Sequence changes in a minibinder for ribosome hibernation promoting factor

The target is ribosome hibernation promoting factor from Rhodobacterales: MRYQISGKQIDIGEALQTHVQQELGAAVGKYAERPTDAQVVFSKSGHEFVCEATVHLSTGLNASAKAHSNEIYSAFDACCEKMEKQLRRYKRRLKDHHQTRAEPVELFGASSYILASTDDSDAQEPETLQPMIIAEMQTKIATLSVGEAVMQMELAGSPVLVFRKEGNEGLNVVYRREDGNIGWIDP

The starting binder is: SRDEEIFEMLIEAKAKLDRLANRLAKLLDKGDGGENNEEARRLIIKLARQQIYMEALREELRRRNQ

Here is the predicted structure of the unmutated complex.
Amino acid sequence: MRYQISGKQIDIGEALQTHVQQELGAAVGKYAERPTDAQVVFSKSGHEFVCEATVHLSTGLNASAKAHSNEIYSAFDACCEKMEKQLRRYKRRLKDHHQTRAEPVELFGASSYILASTDDSDAQEPETLQPMIIAEMQTKIATLSVGEAVMQMELAGSPVLVFRKEGNEGLNVVYRREDGNIGWIDP
Amino acid sequence: SRDEEIFEMLIEAKAKLDRLANRLAKLLDKGDGGENNEEARRLIIKLARQQIYMEALREELRRRNQ
């Protein structure tokens, strides 16, 4: 796995970089995934250090975690623990279910997106960019079951995930409700 | 630097993603009426674009650190 370890307006010492590579590498390796790269970014917010880690998996998935602390090593250690928990949870779900798919899919209903954008004055997007945006949607938004979408949303540490639903391939959304339950939007 | 610019863009993009997600959730919790379906569809498209945009920014950071 290749590491990119950087600091936003702070120096990152060699000892910290070695610690990150050893600990994050160990956490990722426990789950027998084929990671390709890891990005770890340190920054400062007020009096605290912030650590954000993203691990890219060979399946095209991103695992992400973020933590903060008064000490930079502690910020990373907390971030790494969150990352490990997310990866562990994801591996358990894969073990209980067969992998259903690995390929990105075309965005069906691309014409309906264009119609919605052109019919809606709220969509003040440059016309020259819409075809590129549609092409990116077709290649960048995965077709998933709802269960897979929830699993990937949790793995990425995101409050929301947009995906194409298996069967009809329409854009769907999963999100974490304020009550902690999962919401699913099937427009 | 360019890296700092991309990091700031990621922070802003995440804040916008959170706001769009909250708007969509509130719209749907208010009701499942048909009149809100068009606004919901517009928000879903904006969320999809924001999601793609954030991934592009992360990919650029990876490329620049090679």

Every structure and every effect on binding described here comes from computation, with nothing measured in an experiment.

What happens when the binder takes F7Y in its first helix and Q51N in its second? Predicted affinity is lower, and the starting design stays the current lead. F7 rests against the target's V41, while Q51 lies against target V162 and hydrogen-bonds to its backbone. Tyrosine adds a polar hydroxyl and asparagine shortens the reach, so either swap could be responsible, but the mutant cannot be placed reliably enough to tell.

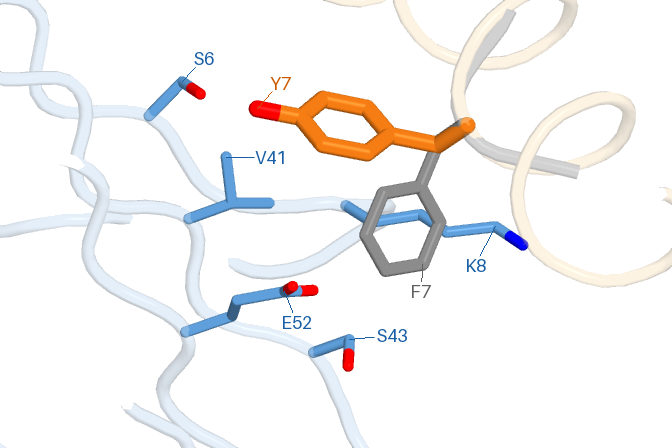
F7Y is overlaid on the earlier pose near target V41, with the old side chain gray, the new one orange and target residues blue. Throughout, dashed lines are the polar contacts of just the one model drawn; only those that persist from model to model count as bonds in the text.

How do E8D in the first helix and E55I in the second fare? Predicted affinity hardly moves, so neither is kept. The binder shifts, and position 8 loses its faint contact with target K8. Isoleucine at 55 trades a hydrogen bond to target N62 for packing against target K140, perhaps an even exchange.

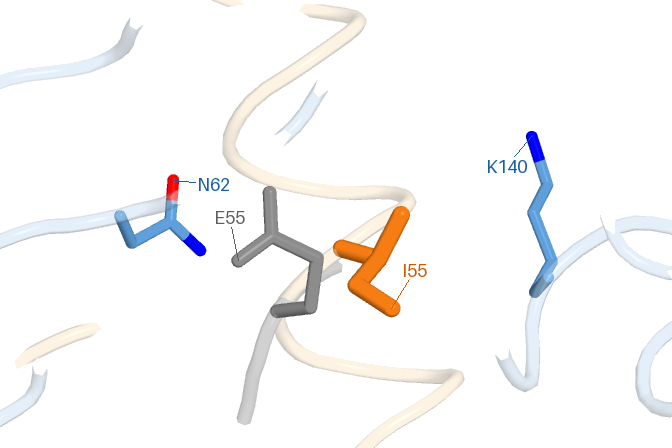
E55I is shown with target N62 and K140.

What about I44T with Q51R, both in the second helix? This mutant has much lower predicted affinity and is dropped. I44 normally lies on the target's hydrophobic strand residues V173 and I185, which a smaller, polar threonine would probably cover poorly. Arginine brings length and charge where glutamine meets the backbone of target V162. With no dependable pose, both explanations remain guesses.

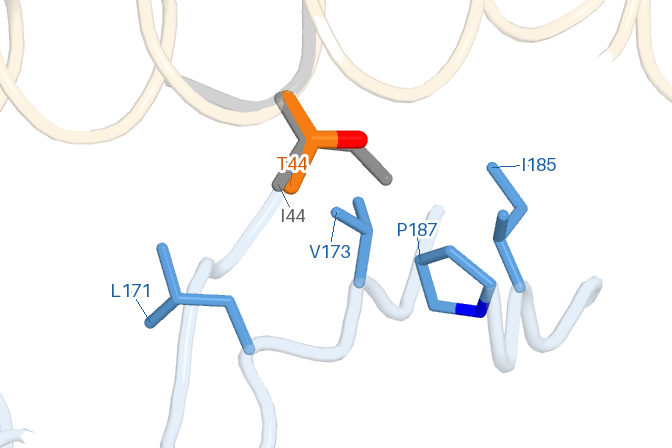
I44T is overlaid on the earlier pose near target V173 and I185.

Do L47F and Q51I, one helical turn apart, change the picture? Predicted affinity is again lower than the current lead's, and the mutant's placement is uncertain. Phenylalanine may crowd target V160, where L47 sits, and an isoleucine side chain cannot hydrogen-bond to target V162. Three discarded mutants now share the loss of Q51, which suggests it matters, although each carries a second swap.

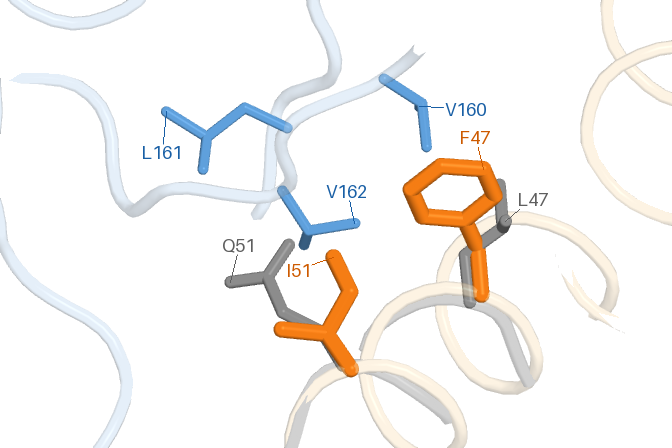
L47F and Q51I are overlaid on the earlier pose beside target V160, L161 and V162.

What does L28V, in the first helix, do alone? It gives higher predicted affinity and becomes the current lead. Valine keeps leucine's contact with target I185, but the binder settles differently. Its I45 and A48 reach target M137 and its R49 hydrogen-bonds to the backbone of target A116, while its Q66 leaves target R2. The shorter hydrophobic side chain may let the helices sit more snugly.

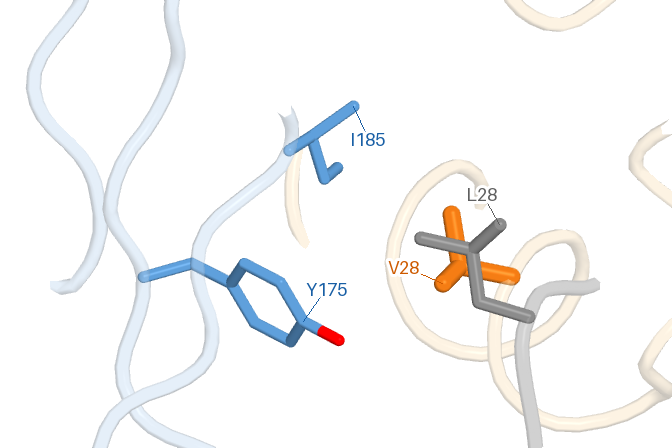
L28V is shown with target Y175 and I185.

What follows from adding E8Y and N22E to the first helix? Predicted affinity is higher still, and both swaps carry forward. Y8 lays its ring against target K8, where glutamate had no lasting contact, while position 22 stays unengaged. As the pose adjusts, binder D3 and D29 hydrogen-bond to target Q4 and Y175 respectively, binder A21 meets target P159, and the bond from binder R49 disappears. Tyrosine is the more obvious contributor, but it is not tested alone.

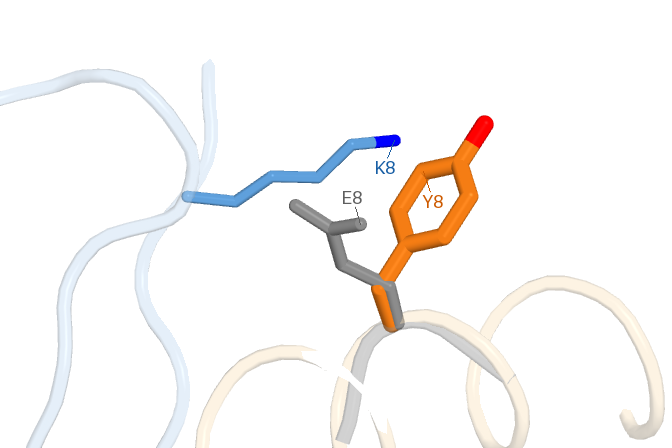
E8Y is shown beside target K8, with the old binder overlaid on the new pose.

Does N65A, at the end of the second helix, matter? Predicted affinity is essentially unchanged, and the current lead stands. Alanine gives up asparagine's hydrogen bond to target Q4 but still touches that residue, and its backbone bonds to target R2, which may compensate.

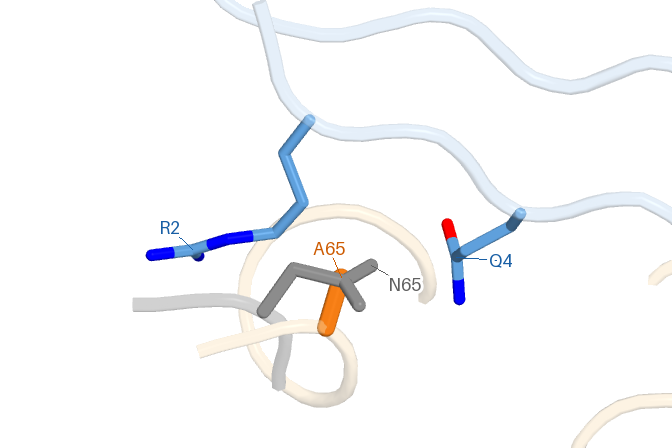
N65A is shown with target R2 and Q4.

How does the first helix respond to D18L? The swap leaves predicted affinity lower and is set aside. Leucine touches the target's loop residue P159, as aspartate does, but the binder moves. It gains a salt bridge to target D122 and a contact with target V173, yet loses the links from its D3, A21 and D29 to target Q4, P159 and Y175. Those losses plausibly outweigh the gains.

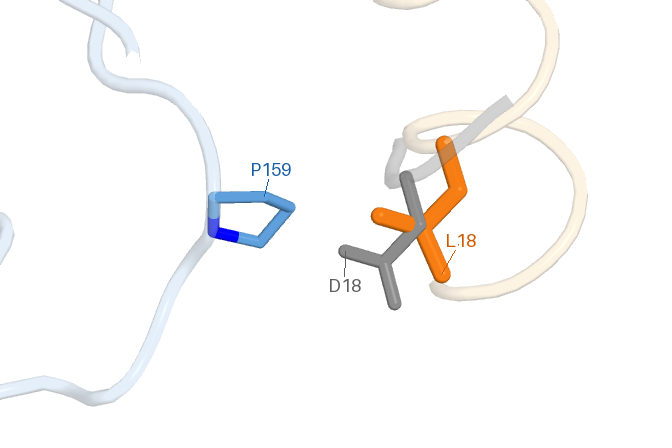
D18L is shown with target P159.

What comes of A40I in the second helix? There is no real change in predicted affinity, so alanine stays. It only grazes target L107, and the larger isoleucine finds no consistent partner. A shift brings binder V28 against target Y175, with no evident benefit.

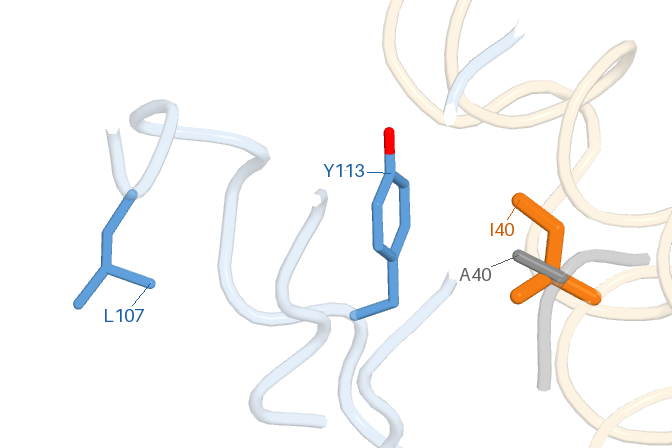
A40I is shown with target L107 and Y113.

And the neighboring swap, R41Q? Predicted affinity stays level, and the current lead is retained. Arginine brushes target F108 and L115, whereas the neutral glutamine rests on target Y113. The binder also picks up contacts with target I133, E136 and R2, a reminder that added contacts need not improve the prediction.

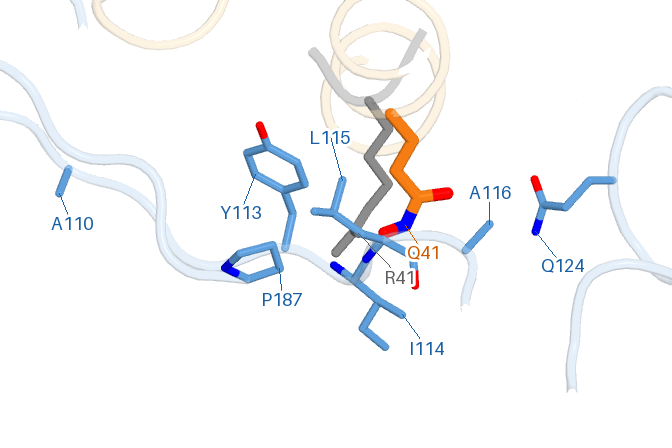
R41Q is shown with target residues including Y113 and L115.

What if L24E in the first helix joins N37M and R49N in the second? The result is much lower predicted affinity, with no trustworthy pose, and all three are discarded. In the current lead, L24 covers target I185, N37 touches target F108, and R49 just reaches target I133 and M137. A charge against hydrophobic I185 is a likely cost, though the swaps cannot be separated.

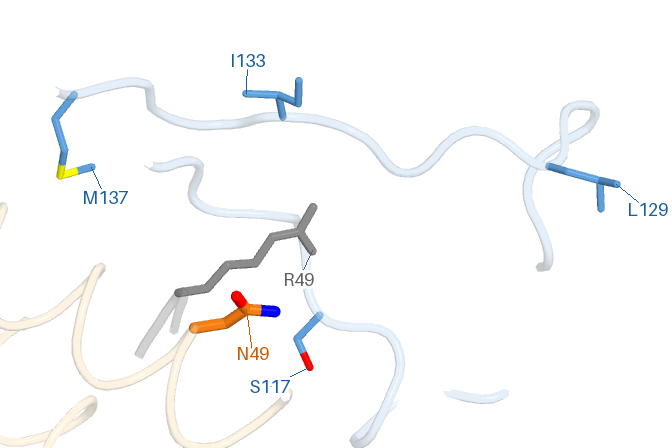
R49N is shown with target residues including I133 and M137.

How does A40I behave when paired with N37R in the same helix? Predicted affinity roughly matches the current lead's, and the pair is not adopted. Position 37 leaves target F108 and only skims target Y113 and I114, while I40 again lacks a partner. Since A40I alone is also neutral, N37R seems to do little here.

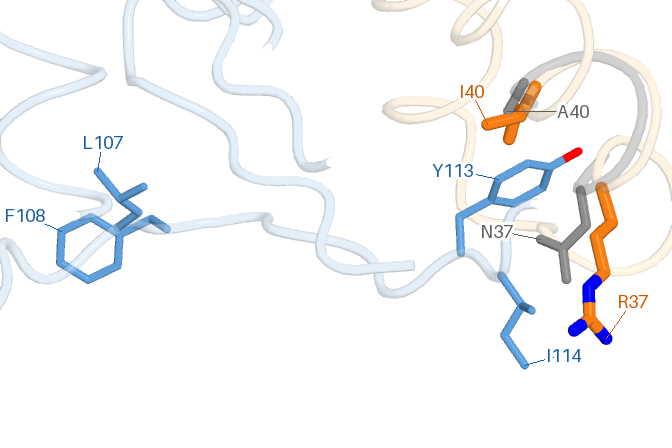
N37R and A40I are shown with target L107, F108, Y113 and I114.

Where do L17F and L24V in the first helix, with R49I in the second, take the design? Predicted affinity is far lower, so the current lead holds. Phenylalanine may be too bulky for L17's place on target V160, and valine too short for L24's reach to target I185. R49 has little contact to lose, but both mutants that replace it fare badly, as both also replace L24. No credible pose emerges to settle the cause.

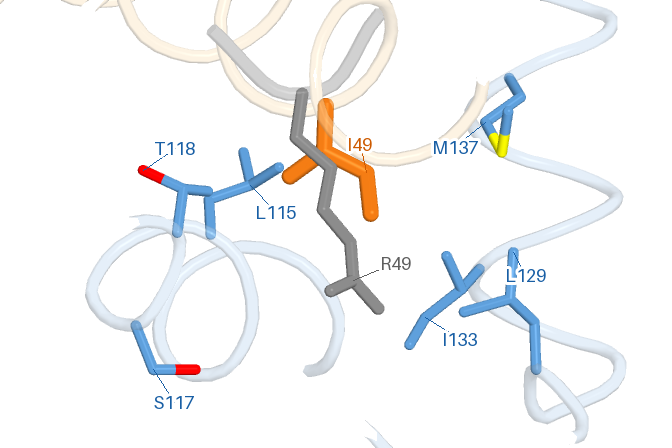
R49I is shown with target residues including I133 and M137.

What is the effect of F7I in the first helix with N37R and I45E in the second? Predicted affinity is much higher, and this mutant becomes the current lead. I7 keeps phenylalanine's contacts with target Q4 and Q39 but releases S6 and V41. R37 has no regular partner, position 37 having left target F108, and position 45 moves from target L115 and L129 to Y113. These contacts do not explain so large a gain. N37R's earlier neutrality points toward the other two swaps, but neither is isolated.

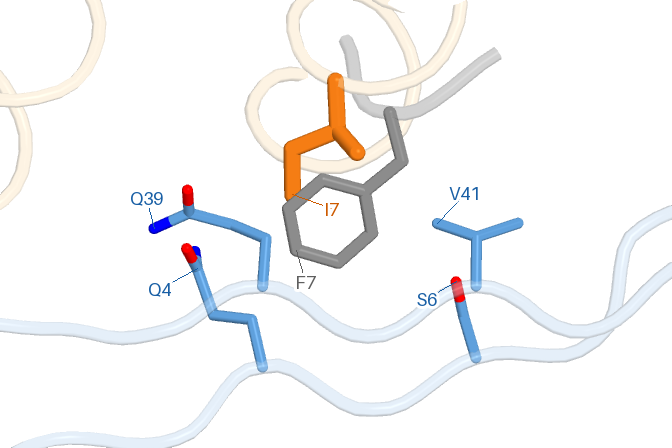
F7I is shown with target Q4, S6, Q39 and V41.

How do A25E in the first helix and R58Q in the second compare? They make predicted affinity lower and are not kept. E25 retains alanine's contact with target Y175, adds R177 and hydrogen-bonds to the backbone of target E178, but it also approaches that residue's negative charge. Q58 only brushes target N62, where arginine rested firmly. The pose shifts too, moving binder I7 from target Q4 and Q39 to V41. Charge repulsion and loosened packing could both contribute.

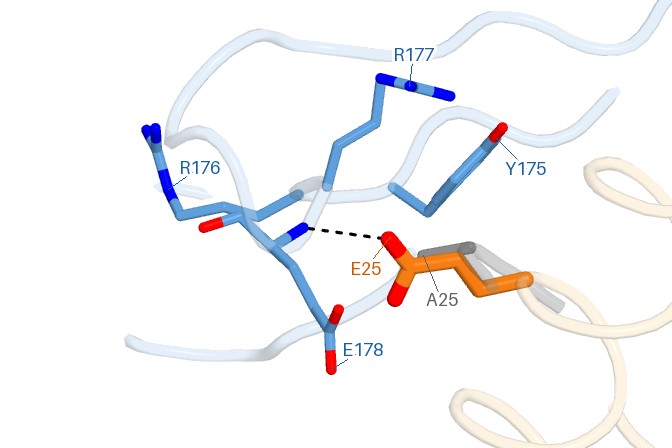
A25E is shown with target Y175, R177 and E178.

What do Y8R and K16G in the first helix do alongside A48I in the second? Predicted affinity ends up much lower, the pose is unresolved, and the current lead is kept. Y8 hydrogen-bonds to target S6 and the G7 backbone while lying against K8 and V41, so arginine would remove a well-connected ring and put a positive charge near lysine. K16 has no steady target partner, but glycine tends to destabilize helices. Isoleucine may overfill the space that A48 occupies near target I141, V162 and L171. Any of these could hurt.

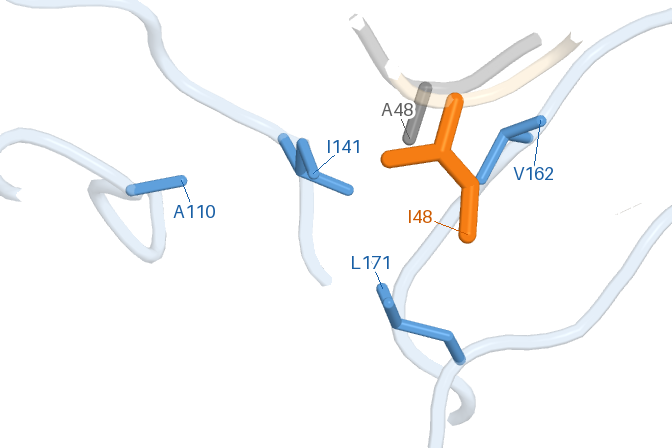
A48I is shown with target I141, V162 and L171.

The best design overall carries F7I, E8Y, N22E, L28V, N37R and I45E, and has much higher predicted affinity than the start, with a confidently modelled interface: SRDEEIIYMLIEAKAKLDRLAERLAKLVDKGDGGENREEARRLIEKLARQQIYMEALREELRRRNQ

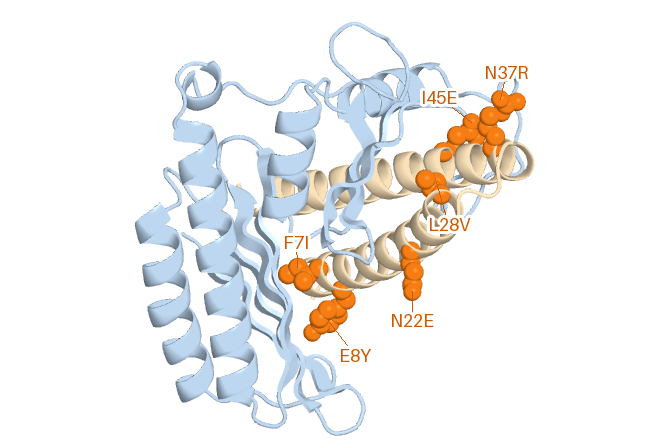
The final complex shows the target in pale blue and the binder in pale orange, with side chains that differ from the start as orange spheres.

For this target, the predictions favor modestly sized hydrophobic side chains against its strands. Binder L17, A21 and L47 cover target V160, L24 and V28 cover I185, and I44 meets V173, while binder I52 lies against target M137, K140 and I141. Valine over leucine at 28 is the one gain traced to a single swap. At the other strand patch, the favored design places binder I7 on target Q4 and Q39, with Y8 supplying both a ring and hydrogen bonds around target S6, G7 and K8. Its polar links include binder Q51 to the target V162 backbone, D29 to target Y175 and R177, and K46 to target D120.

The predictions are largely indifferent to the swaps tried at binder positions 40, 41, 55 and 65, and they disfavor leucine at 18. With less certainty, because these swaps come in groups, they argue against replacing Q51 or Y8, adding bulk at 17, 47 or 48, shortening L24, putting polar or charged groups at 24 or 44, and bringing an acidic side chain close to target E178.